# Mutational analysis of a nanobody designed against IF-1

The target was bacterial translation initiation factor IF-1.

Target sequence: MVKEKNDAIELIGRVMKCLPNTKFLVEIRDTNKPEEKFTVECYLSGKMRVHYIKIIVGDVVTVEMSPYDLSKGRIIYRHNKNLEEVLKEREQGTQEQK

Starting nanobody (VHH), numbered sequentially along the chain: DVQLVESGGGLVQPGGSLRLSCAASGRTFSDYAMGWFRQAPGKAREFVVAINPSGITSDAVSLEGRFTISRDNAKNTVYLQINSLRPEDTAVYYCASQGNSGRPTFSWESRMDYWGQGTLVTVSS

Computed backbone of the complex, before any changes:
């Protein structure tokens, strides 16, 4: 049986630093352990690049990561809300399907 | 078998610094995340700092950058540098290493399959 290729985890984070070559250090906060930082180097998804989505320090993003690879992440969405609002909405949306 | 052995613990004065070492054996650890955790008496074990396979480090928010992880791949050894020591840093410090399995969720502790026996750090005036 071929294993499913969509094992990716979506995580919420804040951009801490912009790096050369359109890379970013993102601090992940979408965990049950908010005291723990998880910082990872991220790149933009192809869709975000073709839509000219600009990322700056402080932006709240959704990062896609492999459950097997802790070395990199892919930014797939930029939120227009602060981190606390996004985390609250994610908890409510997960618990209350509409 | 993967084995992790911590060393370098002891009694230190507040404001001092200490470097702990973790000798890893049983595999080359450079492809794995490594971390330090601590457990004070009567408290749950807590995350201190980790280094991922690409060398990016992460620390606990409350520790204010006083804890720095590094590793020496040639010696298969990971280090914890602790600066500006405080009495509340008194704890048993554990080295831990990522396993080979993926996880559907993330926390540093859940990713760690191999643990050392711990080394005691006591900070007292």
């Amino acid at each position: 049986m071929v294993k499913e290729k969509n094992d990716a985890i979506e995580l919420i984070g804040r951009v801490m630093k912009c790096l050369p070559n359109t890379k970013f250090l993102v601090e992940i906060r979408d965990t049950n352990k908010p005291e723990e930082k998880f910082t990872v180097e991220c790149y933009l998804s192809g869709k975000m690049r073709v839509h000219y989505i600009k990322i700056i320090v402080g932006d709240v993003v959704t990062v896609e990561m492999s459950p097997y690879d802790l070395s990199k992440g892919r930014i797939i969405y930029r939120h227009n809300k602060n981190l606390e609002e996004v985390l609250k909405e994610r908890e409510q949306g997960t618990q209350e399907q509409k | 078998d993967v084995q992790l052995v911590e060393s370098g613990g002891g009694l230190v004065q507040p404001g001092g610094s200490l470097r702990l070492s973790c000798a890893a054996s049983g595999r080359t650890f450079s492809d794995y995340a490594m971390g330090w955790f601590r457990q004070a008496p009567g408290k749950a074990r807590e995350f201190v700092v980790a280094i991922n396979p690409s060398g990016i480090t992460s620390d606990a928010v409350s520790l204010e950058g006083r804890f720095t992880i590094s590793r020496d791949n040639a010696k298969n050894t990971v280090y914890l540098q602790i600066n500006s020591l405080r009495p509340e840093d008194t704890a048993v410090y554990y080295c831990a290493s990522q396993g080979n399995s993926g996880r559907p969720t993330f926390s540093w502790e859940s990713r760690m399959d191999y643990w050392g026996q711990g080394t005691l750090v006591t900070v007292s005036s």

All structures and effects on binding were computed rather than measured.

## CDR2, CDR3 and the target's loops

Trial 1 introduced Gly102Ile in CDR3, where the glycine had only grazed target Pro67 and Tyr68. The modelled interface deteriorated, and the starting nanobody remained the working design. The variant could not be placed reliably on the target, so its contacts offered no explanation, but a branched side chain may have crowded the loop or restricted its backbone.

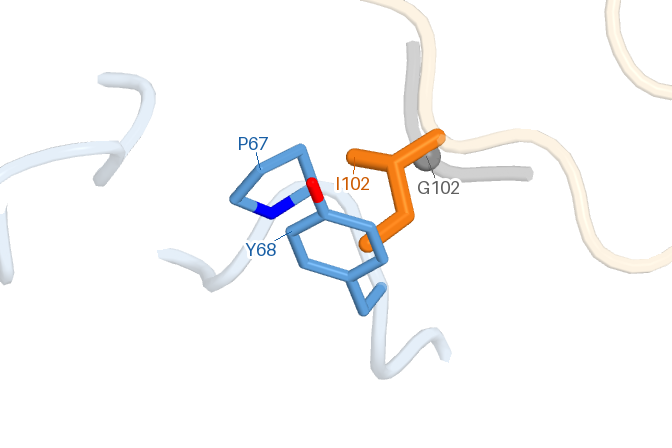
Gly102Ile laid onto the earlier pose near target Pro67 and Tyr68, with the old residue in gray, the new one in orange and target residues in blue. Dashes in these pictures mark polar contacts in a single prediction; only those that persist from model to model count as bonds in the text.

Trial 2 combined Asn52Ile/Pro53Ala/Thr105Ser. In CDR2, Asn52 had hydrogen-bonded to the backbone of target Leu70 and Pro53 had rested against the same leucine, while Thr105 in CDR3 brushed target Ile9. The variant was predicted to bind far more weakly. No dependable binding mode emerged. Isoleucine lacks asparagine's hydrogen-bonding amide and alanine lacks proline's rigidity, so CDR2 may have lost its hold, although no single mutation could be blamed.

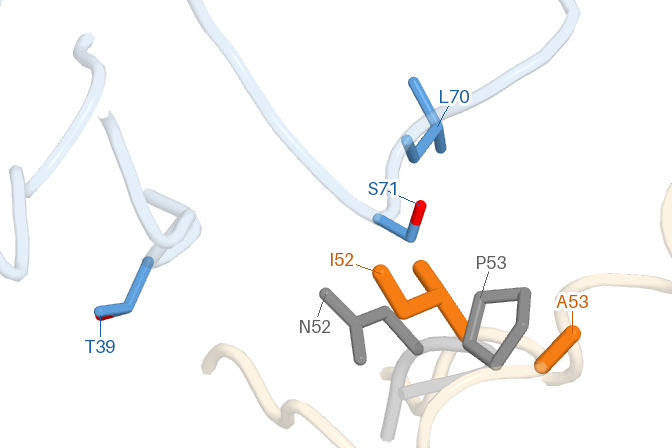
Asn52Ile/Pro53Ala beside target Thr39, Leu70 and Ser71.

In trial 3, Ser107Leu replaced a small CDR3 residue that lay against target Lys33. This was computed to be strongly unfavorable, and the nanobody's position became uncertain. A bulky hydrocarbon was perhaps a poor fit for a polar site next to a lysine.

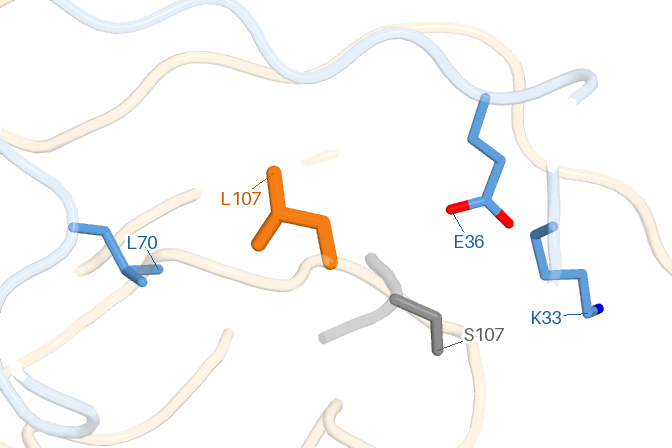
Ser107Leu superimposed on the earlier pose, with target Lys33, Glu36 and Leu70.

Trial 4 tested Asn52Trp/Ser54Gln/Arg103Trp. Asn52 had supplied the hydrogen bond to target Leu70, whereas Ser54 had only skimmed target Ser71, and Arg103 target Ile9 and Pro67. The modelled interface deteriorated sharply, leaving no well-defined complex. Two large indole rings may have been hard to accommodate, and the amide at position 52 was again missing, but these effects were not separated.

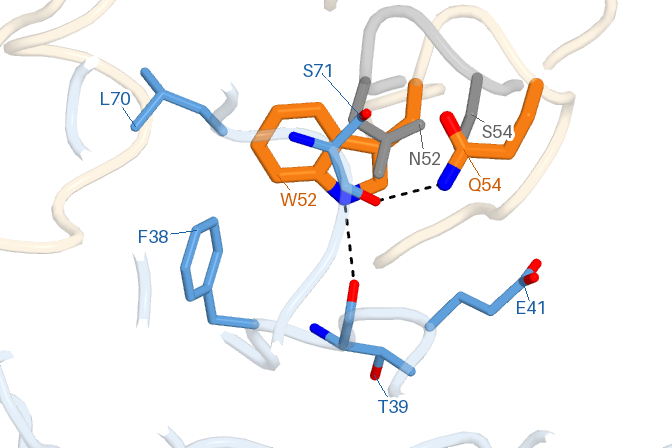
Asn52Trp/Ser54Gln with target Phe38, Thr39, Glu41, Leu70 and Ser71.

Trial 5, Gly102Asn, returned to the glycine at the edge of target Pro67 and Tyr68. The mutation was expected to hurt, and the starting sequence still stood. The new contacts could not be established. Since polar and hydrophobic replacements were both unfavorable, glycine's small size or backbone freedom probably mattered more than polarity.

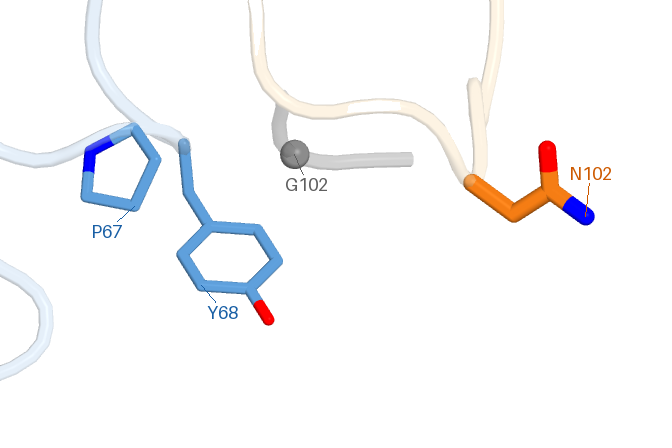
Gly102Asn laid onto the earlier pose beside target Pro67 and Tyr68.

## CDR3 against target Ile9, Pro67 and Leu70

Trial 6 made the mutation Phe106His, at a CDR3 ring that had packed against target Phe38 and Leu70. The modelled interface improved, and this variant became the working design. His106 itself only brushed target Asn32, but binder Pro104 now met target Ile9 and Phe38, and binder Asn52 met target Ser71. Binder Arg111 lost its hydrogen bond to the backbone of target Pro67. The benefit thus appeared indirect: a smaller, more polar ring may have left the hydrophobic patch and allowed Pro104 to settle onto it.

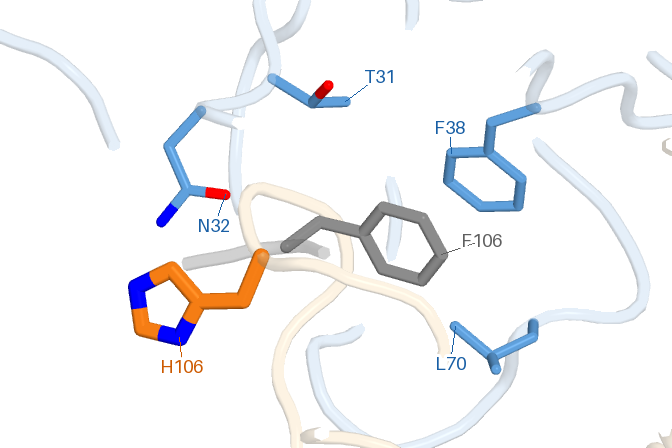
Phe106His among target Thr31, Asn32, Phe38 and Leu70.

In trial 7, Asn100Pro altered a CDR3 residue in marginal contact with target Tyr68. The result was expected to be a much weaker binder than the new working design, and it had no reliable placement. With so little direct contact to lose, a likelier cause was that proline, which restricts the backbone and lacks an amide hydrogen, reshaped the loop in this sequence context.

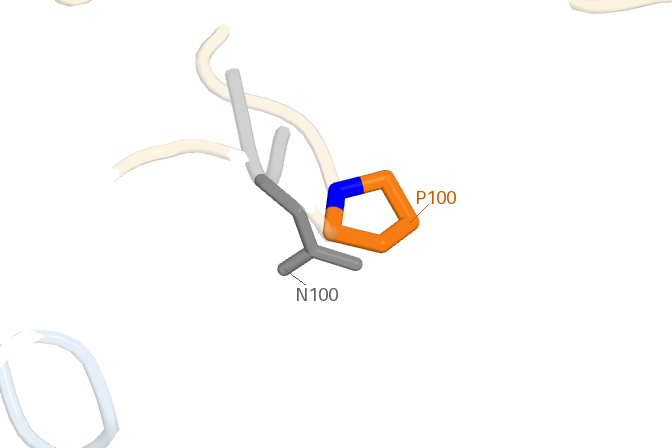
Asn100Pro, with no target residue near enough to be drawn.

Trial 8 introduced Gln98Asp near the start of CDR3, where the glutamine had leaned on target Leu70. The mutation was computed to be highly unfavorable, and the bound arrangement was unresolved. The shorter aspartate may have failed to reach the leucine while bringing a negative charge close to a nonpolar surface.

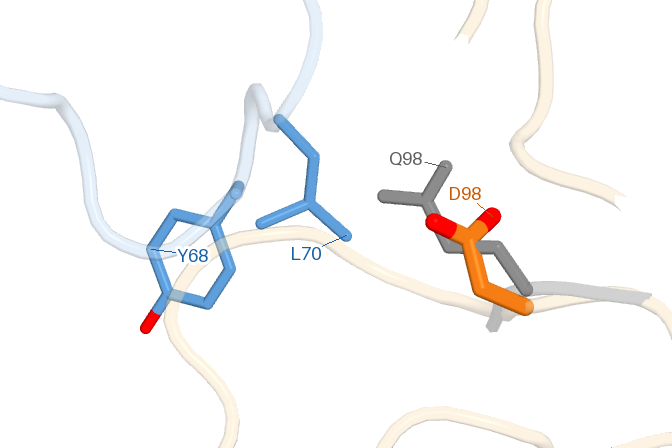
Gln98Asp superimposed on the earlier pose, with target Tyr68 and Leu70.

Trial 9, Arg103His, changed a residue that by then packed against target Ile9. The variant was predicted to bind more tightly, and His103 joined His106 in the working design. The histidine kept the Ile9 contact, while binder Ser101 gained packing against target Tyr68 and binder Gly102 formed a main-chain hydrogen bond with target Pro67. In exchange, binder Gln98 and Trp108 lost contact with target Leu70, and Pro104 with target Pro67. A compact ring may have covered Ile9 as well as the long, flexible arginine did, while letting the neighboring backbone approach the target.

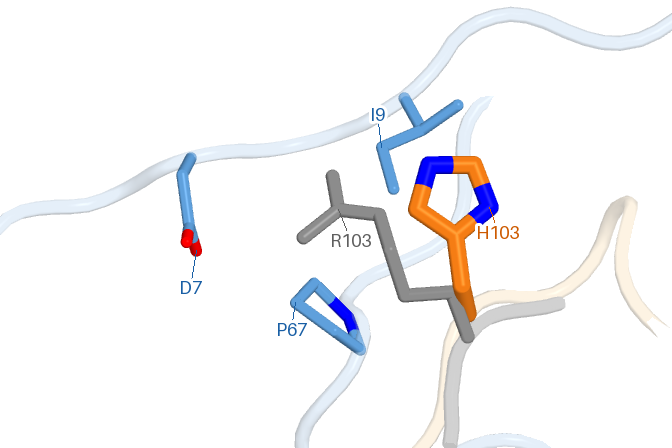
Arg103His next to target Asp7, Ile9 and Pro67.

Trial 10 changed three consecutive residues through Gly102Arg/His103Thr/Pro104Leu. Gly102 had bonded to target Pro67, His103 had covered target Ile9, and Pro104 had nestled among target Ile9, Leu11, Met65 and Leu70. The modelled interface deteriorated markedly. Leu104 still reached target Ile9, Phe38, Met65, Pro67 and Leu70, but Arg102 lacked the main-chain bond and Thr103 made no lasting contact. Binder Asn52, Ser101 and Arg111 also lost packing. Hydrophobic contact at position 104 apparently could not compensate for a disturbed loop.

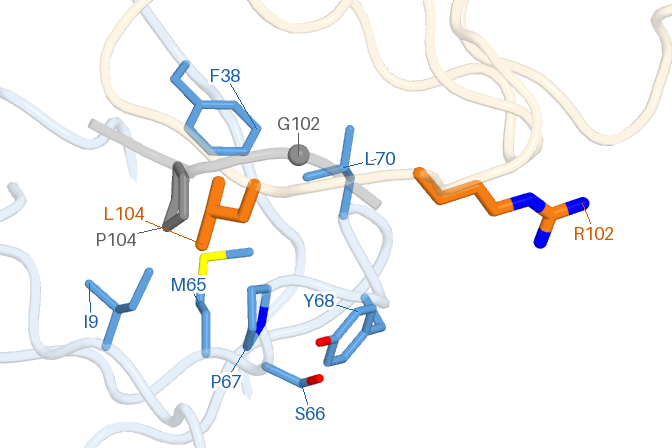
Gly102Arg/Pro104Leu with target Ile9, Phe38, Met65, Ser66, Pro67, Tyr68 and Leu70.

Trial 11, Gly102Arg/Pro104Asp/His106Phe, replaced the same hydrogen-bonded glycine and well-packed proline, and reverted the histidine near target Asn32. Together the mutations were expected to hurt. Arg102 formed a salt bridge with target Asp7 and lay against Pro67 and Tyr68, Phe106 met target Asp30, and binder Asn52, Ser54 and Gln98 gained hydrogen bonds to the target backbone. However, Asp104 scarcely reached target Ile9, and binder Asn52, Ser101 and His103 lost packing. The new polar bonds seemingly did not repay the loss of cover over the hydrophobic patch.

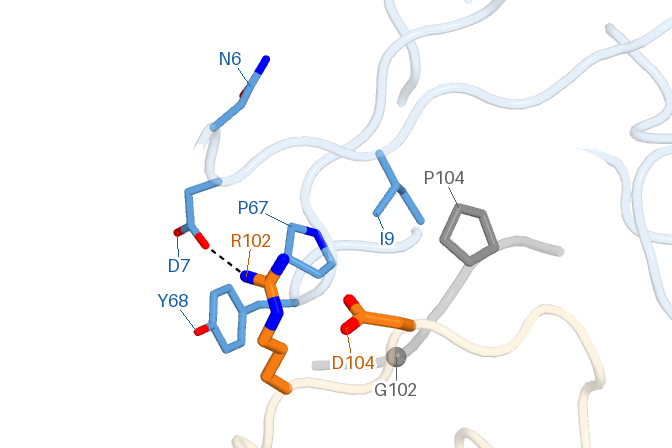
Gly102Arg/Pro104Asp, with the old binder laid onto the new pose, near target Asn6, Asp7, Ile9, Pro67 and Tyr68.

Trial 12 repeated Asn100Pro, now with His103 present and the asparagine lightly touching target Pro67 and Tyr68. Binding was again predicted to be far weaker, with no trustworthy model of the complex. His103 evidently did not relieve whatever constraint the proline imposed.

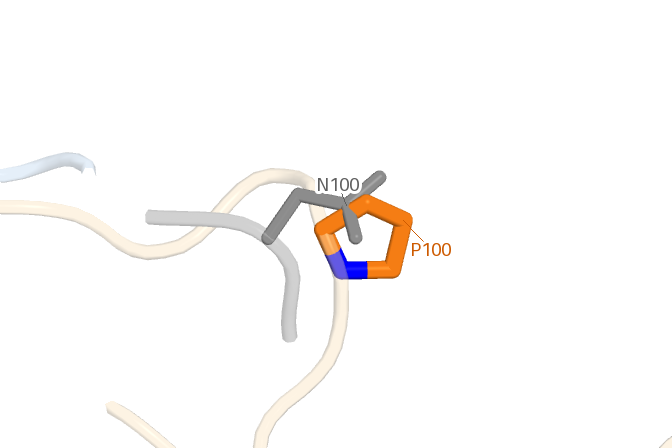
Asn100Pro laid onto the earlier pose, with no target residue within drawing distance.

## CDR2 and the end of CDR3 around target Phe38 and Ser71

Trial 13 tested Ser101Leu/Trp108Phe/Arg111Tyr. Ser101 had contacted target Tyr68, and Arg111 had lain across target Phe38 and Leu70. Trp108 had packed against target Glu36 and Phe38, hydrogen-bonding to Glu36 through its backbone and to the backbone of target Lys37 through its side chain. The combination was computed to be very unfavorable and gave no settled binding mode. Phenylalanine cannot donate the indole's hydrogen bond, a plausible cost, though the other mutations may have contributed as much.

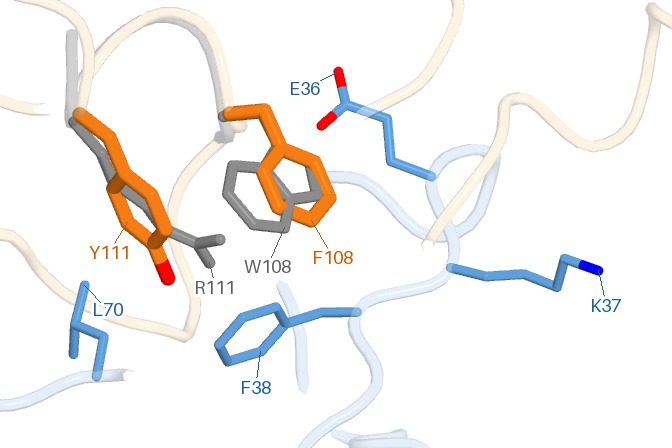
Trp108Phe/Arg111Tyr beside target Glu36, Lys37, Phe38 and Leu70.

In trial 14, Asn52Val changed the CDR2 asparagine that now rested against target Ser71. The variant was expected to be a weaker binder. Val52 preserved that contact and binder Pro104 gained one with target Pro67, but binder Pro53 parted from Ser71. A branched, nonpolar side chain may have displaced the turn, consistent with the earlier variants containing isoleucine or tryptophan here.

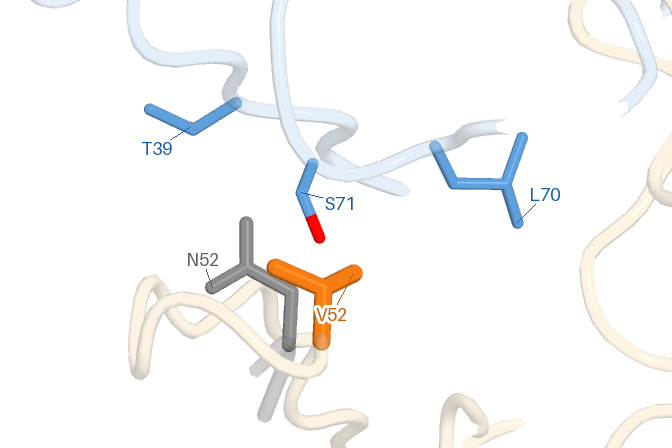
Asn52Val near target Thr39, Leu70 and Ser71.

Trial 15 combined Ile56Gly/Ser58Arg/Asn100Asp. Ile56 had covered target Leu25 and Thr39, Ser58 had hydrogen-bonded to the backbone of that threonine, and Asn100 had grazed target Pro67 and Tyr68. The modelled interface deteriorated severely, and no contacts could be assigned with confidence. Glycine removed a hydrophobic side chain and arginine replaced a small hydroxyl with a long cation, either of which could have loosened CDR2 from the target strand. The aspartate's role was unknown.

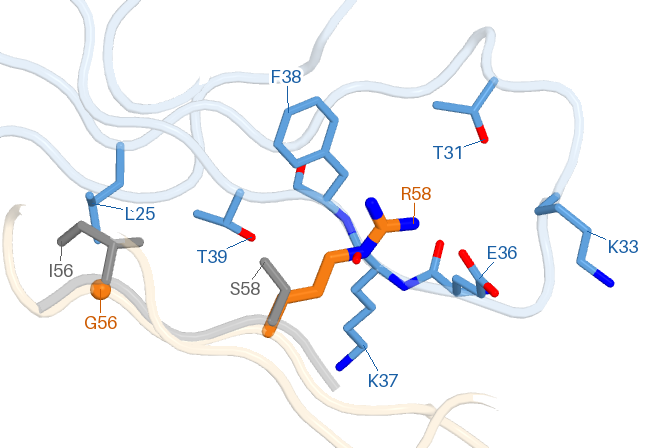
Ile56Gly/Ser58Arg superimposed on the earlier pose, with target Leu25, Thr31, Lys33, Glu36, Lys37, Phe38 and Thr39.

Trial 16, Arg111Phe, changed only the arginine lying on target Phe38 and Leu70. It was expected to hurt considerably, and the nanobody found no consistent position. Although both partners were hydrophobic, the site may have required a flexible chain with a charged tip able to face solvent. That reading also fitted the tyrosine variant of trial 13.

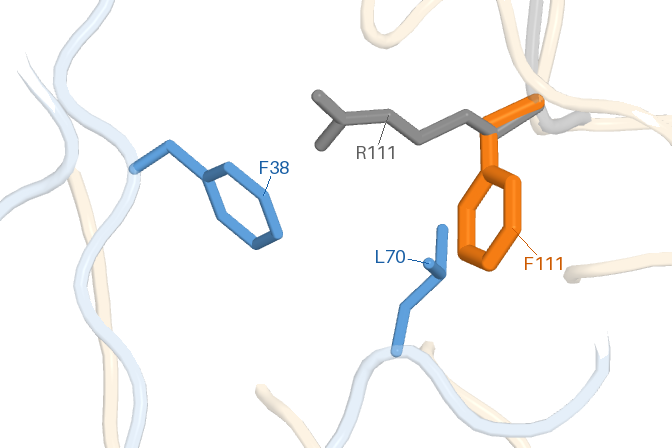
Arg111Phe laid onto the earlier pose beside target Phe38 and Leu70.

Trial 17 introduced Ser54Arg/Asp59Ser/Asn100Pro. Ser54 had skimmed target Ser71, Asp59 had held target Lys37 by a main-chain hydrogen bond and a salt bridge, and Asn100 had brushed target Pro67 and Tyr68. The variant was predicted to bind more tightly and became the working design. Arg54 formed a salt bridge with target Glu41 and packed along Ser71 and Lys72, despite the lysine's like charge. Ser59 kept the main-chain bond without the salt bridge, and Pro100 made no stable contact.

CDR3 also rearranged its contacts. Gln98 regained target Leu70, and His103 and Pro104 met target Pro67, while Ser101, Gly102 and Pro104 lost their respective links to target Tyr68, Pro67 and Leu11. Arg54 may have anchored the nanobody well enough to accommodate a proline that was twice unfavorable alone, but no variant isolated its contribution.

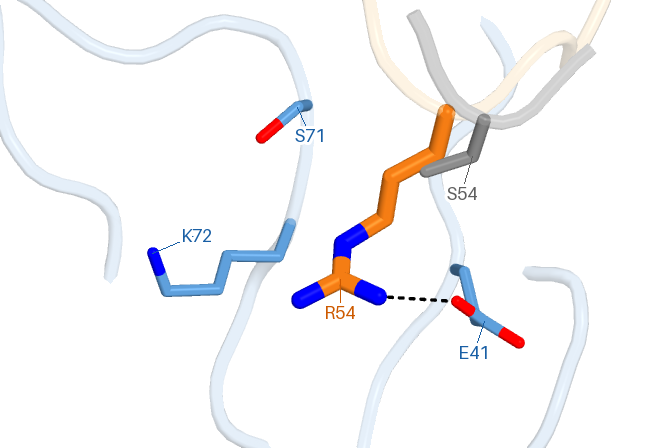
Ser54Arg with target Glu41, Ser71 and Lys72.

## The interface as a whole

The best design came from trial 17 and carried Ser54Arg/Asp59Ser/Asn100Pro/Arg103His/Phe106His. It was expected to be a much stronger binder than the starting nanobody, and its interface was modelled with confidence.

Final sequence: DVQLVESGGGLVQPGGSLRLSCAASGRTFSDYAMGWFRQAPGKAREFVVAINPRGITSSAVSLEGRFTISRDNAKNTVYLQINSLRPEDTAVYYCASQGPSGHPTHSWESRMDYWGQGTLVTVSS

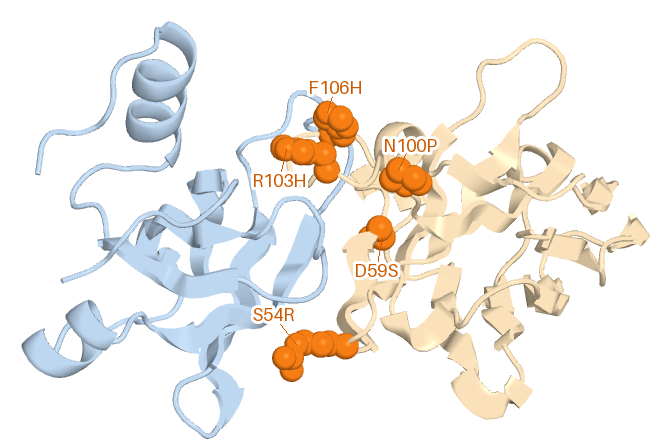
The final complex, with the target in pale blue, the binder in pale orange and side chains that differ from the start as orange spheres.

The predictions favored a binder that followed target residues Glu35 to Thr39 with hydrogen bonds. Binder Ser59 and framework Val61 paired with this stretch through their main chains, while the small hydroxyl of Ser58 and the indole of Trp108 bonded to its backbone. Hydrophobic binder residues Phe47 and Ile56 packed alongside, and framework Glu64 supplied a salt bridge to target Lys37. In the CDR2 turn, the preferred arrangement was a small amide at 52 and proline at 53 against target Ser71, with a long cation at 54 reaching target Glu41.

Over the target's hydrophobic surface of Ile9, Phe38, Met65, Pro67 and Leu70, the predictions favored a CDR3 with glutamine at 98, glycine at 102, a compact histidine at 103, proline at 104 and a flexible arginine at 111. Histidine was preferred to phenylalanine at 106, despite touching the target less.

The predictions argued against adding a side chain at 102, leucine at 107, aspartate at 98, nonpolar residues at 52 and aromatic rings at 111. Every combination that replaced Ile56, Ser58, Pro104 or Trp108 was also computed to be unfavorable, and proline at 100 was accepted only alongside Ser54Arg/Asp59Ser. Overall, the models favored backbone hydrogen bonds and closely fitting loops over added hydrophobic bulk.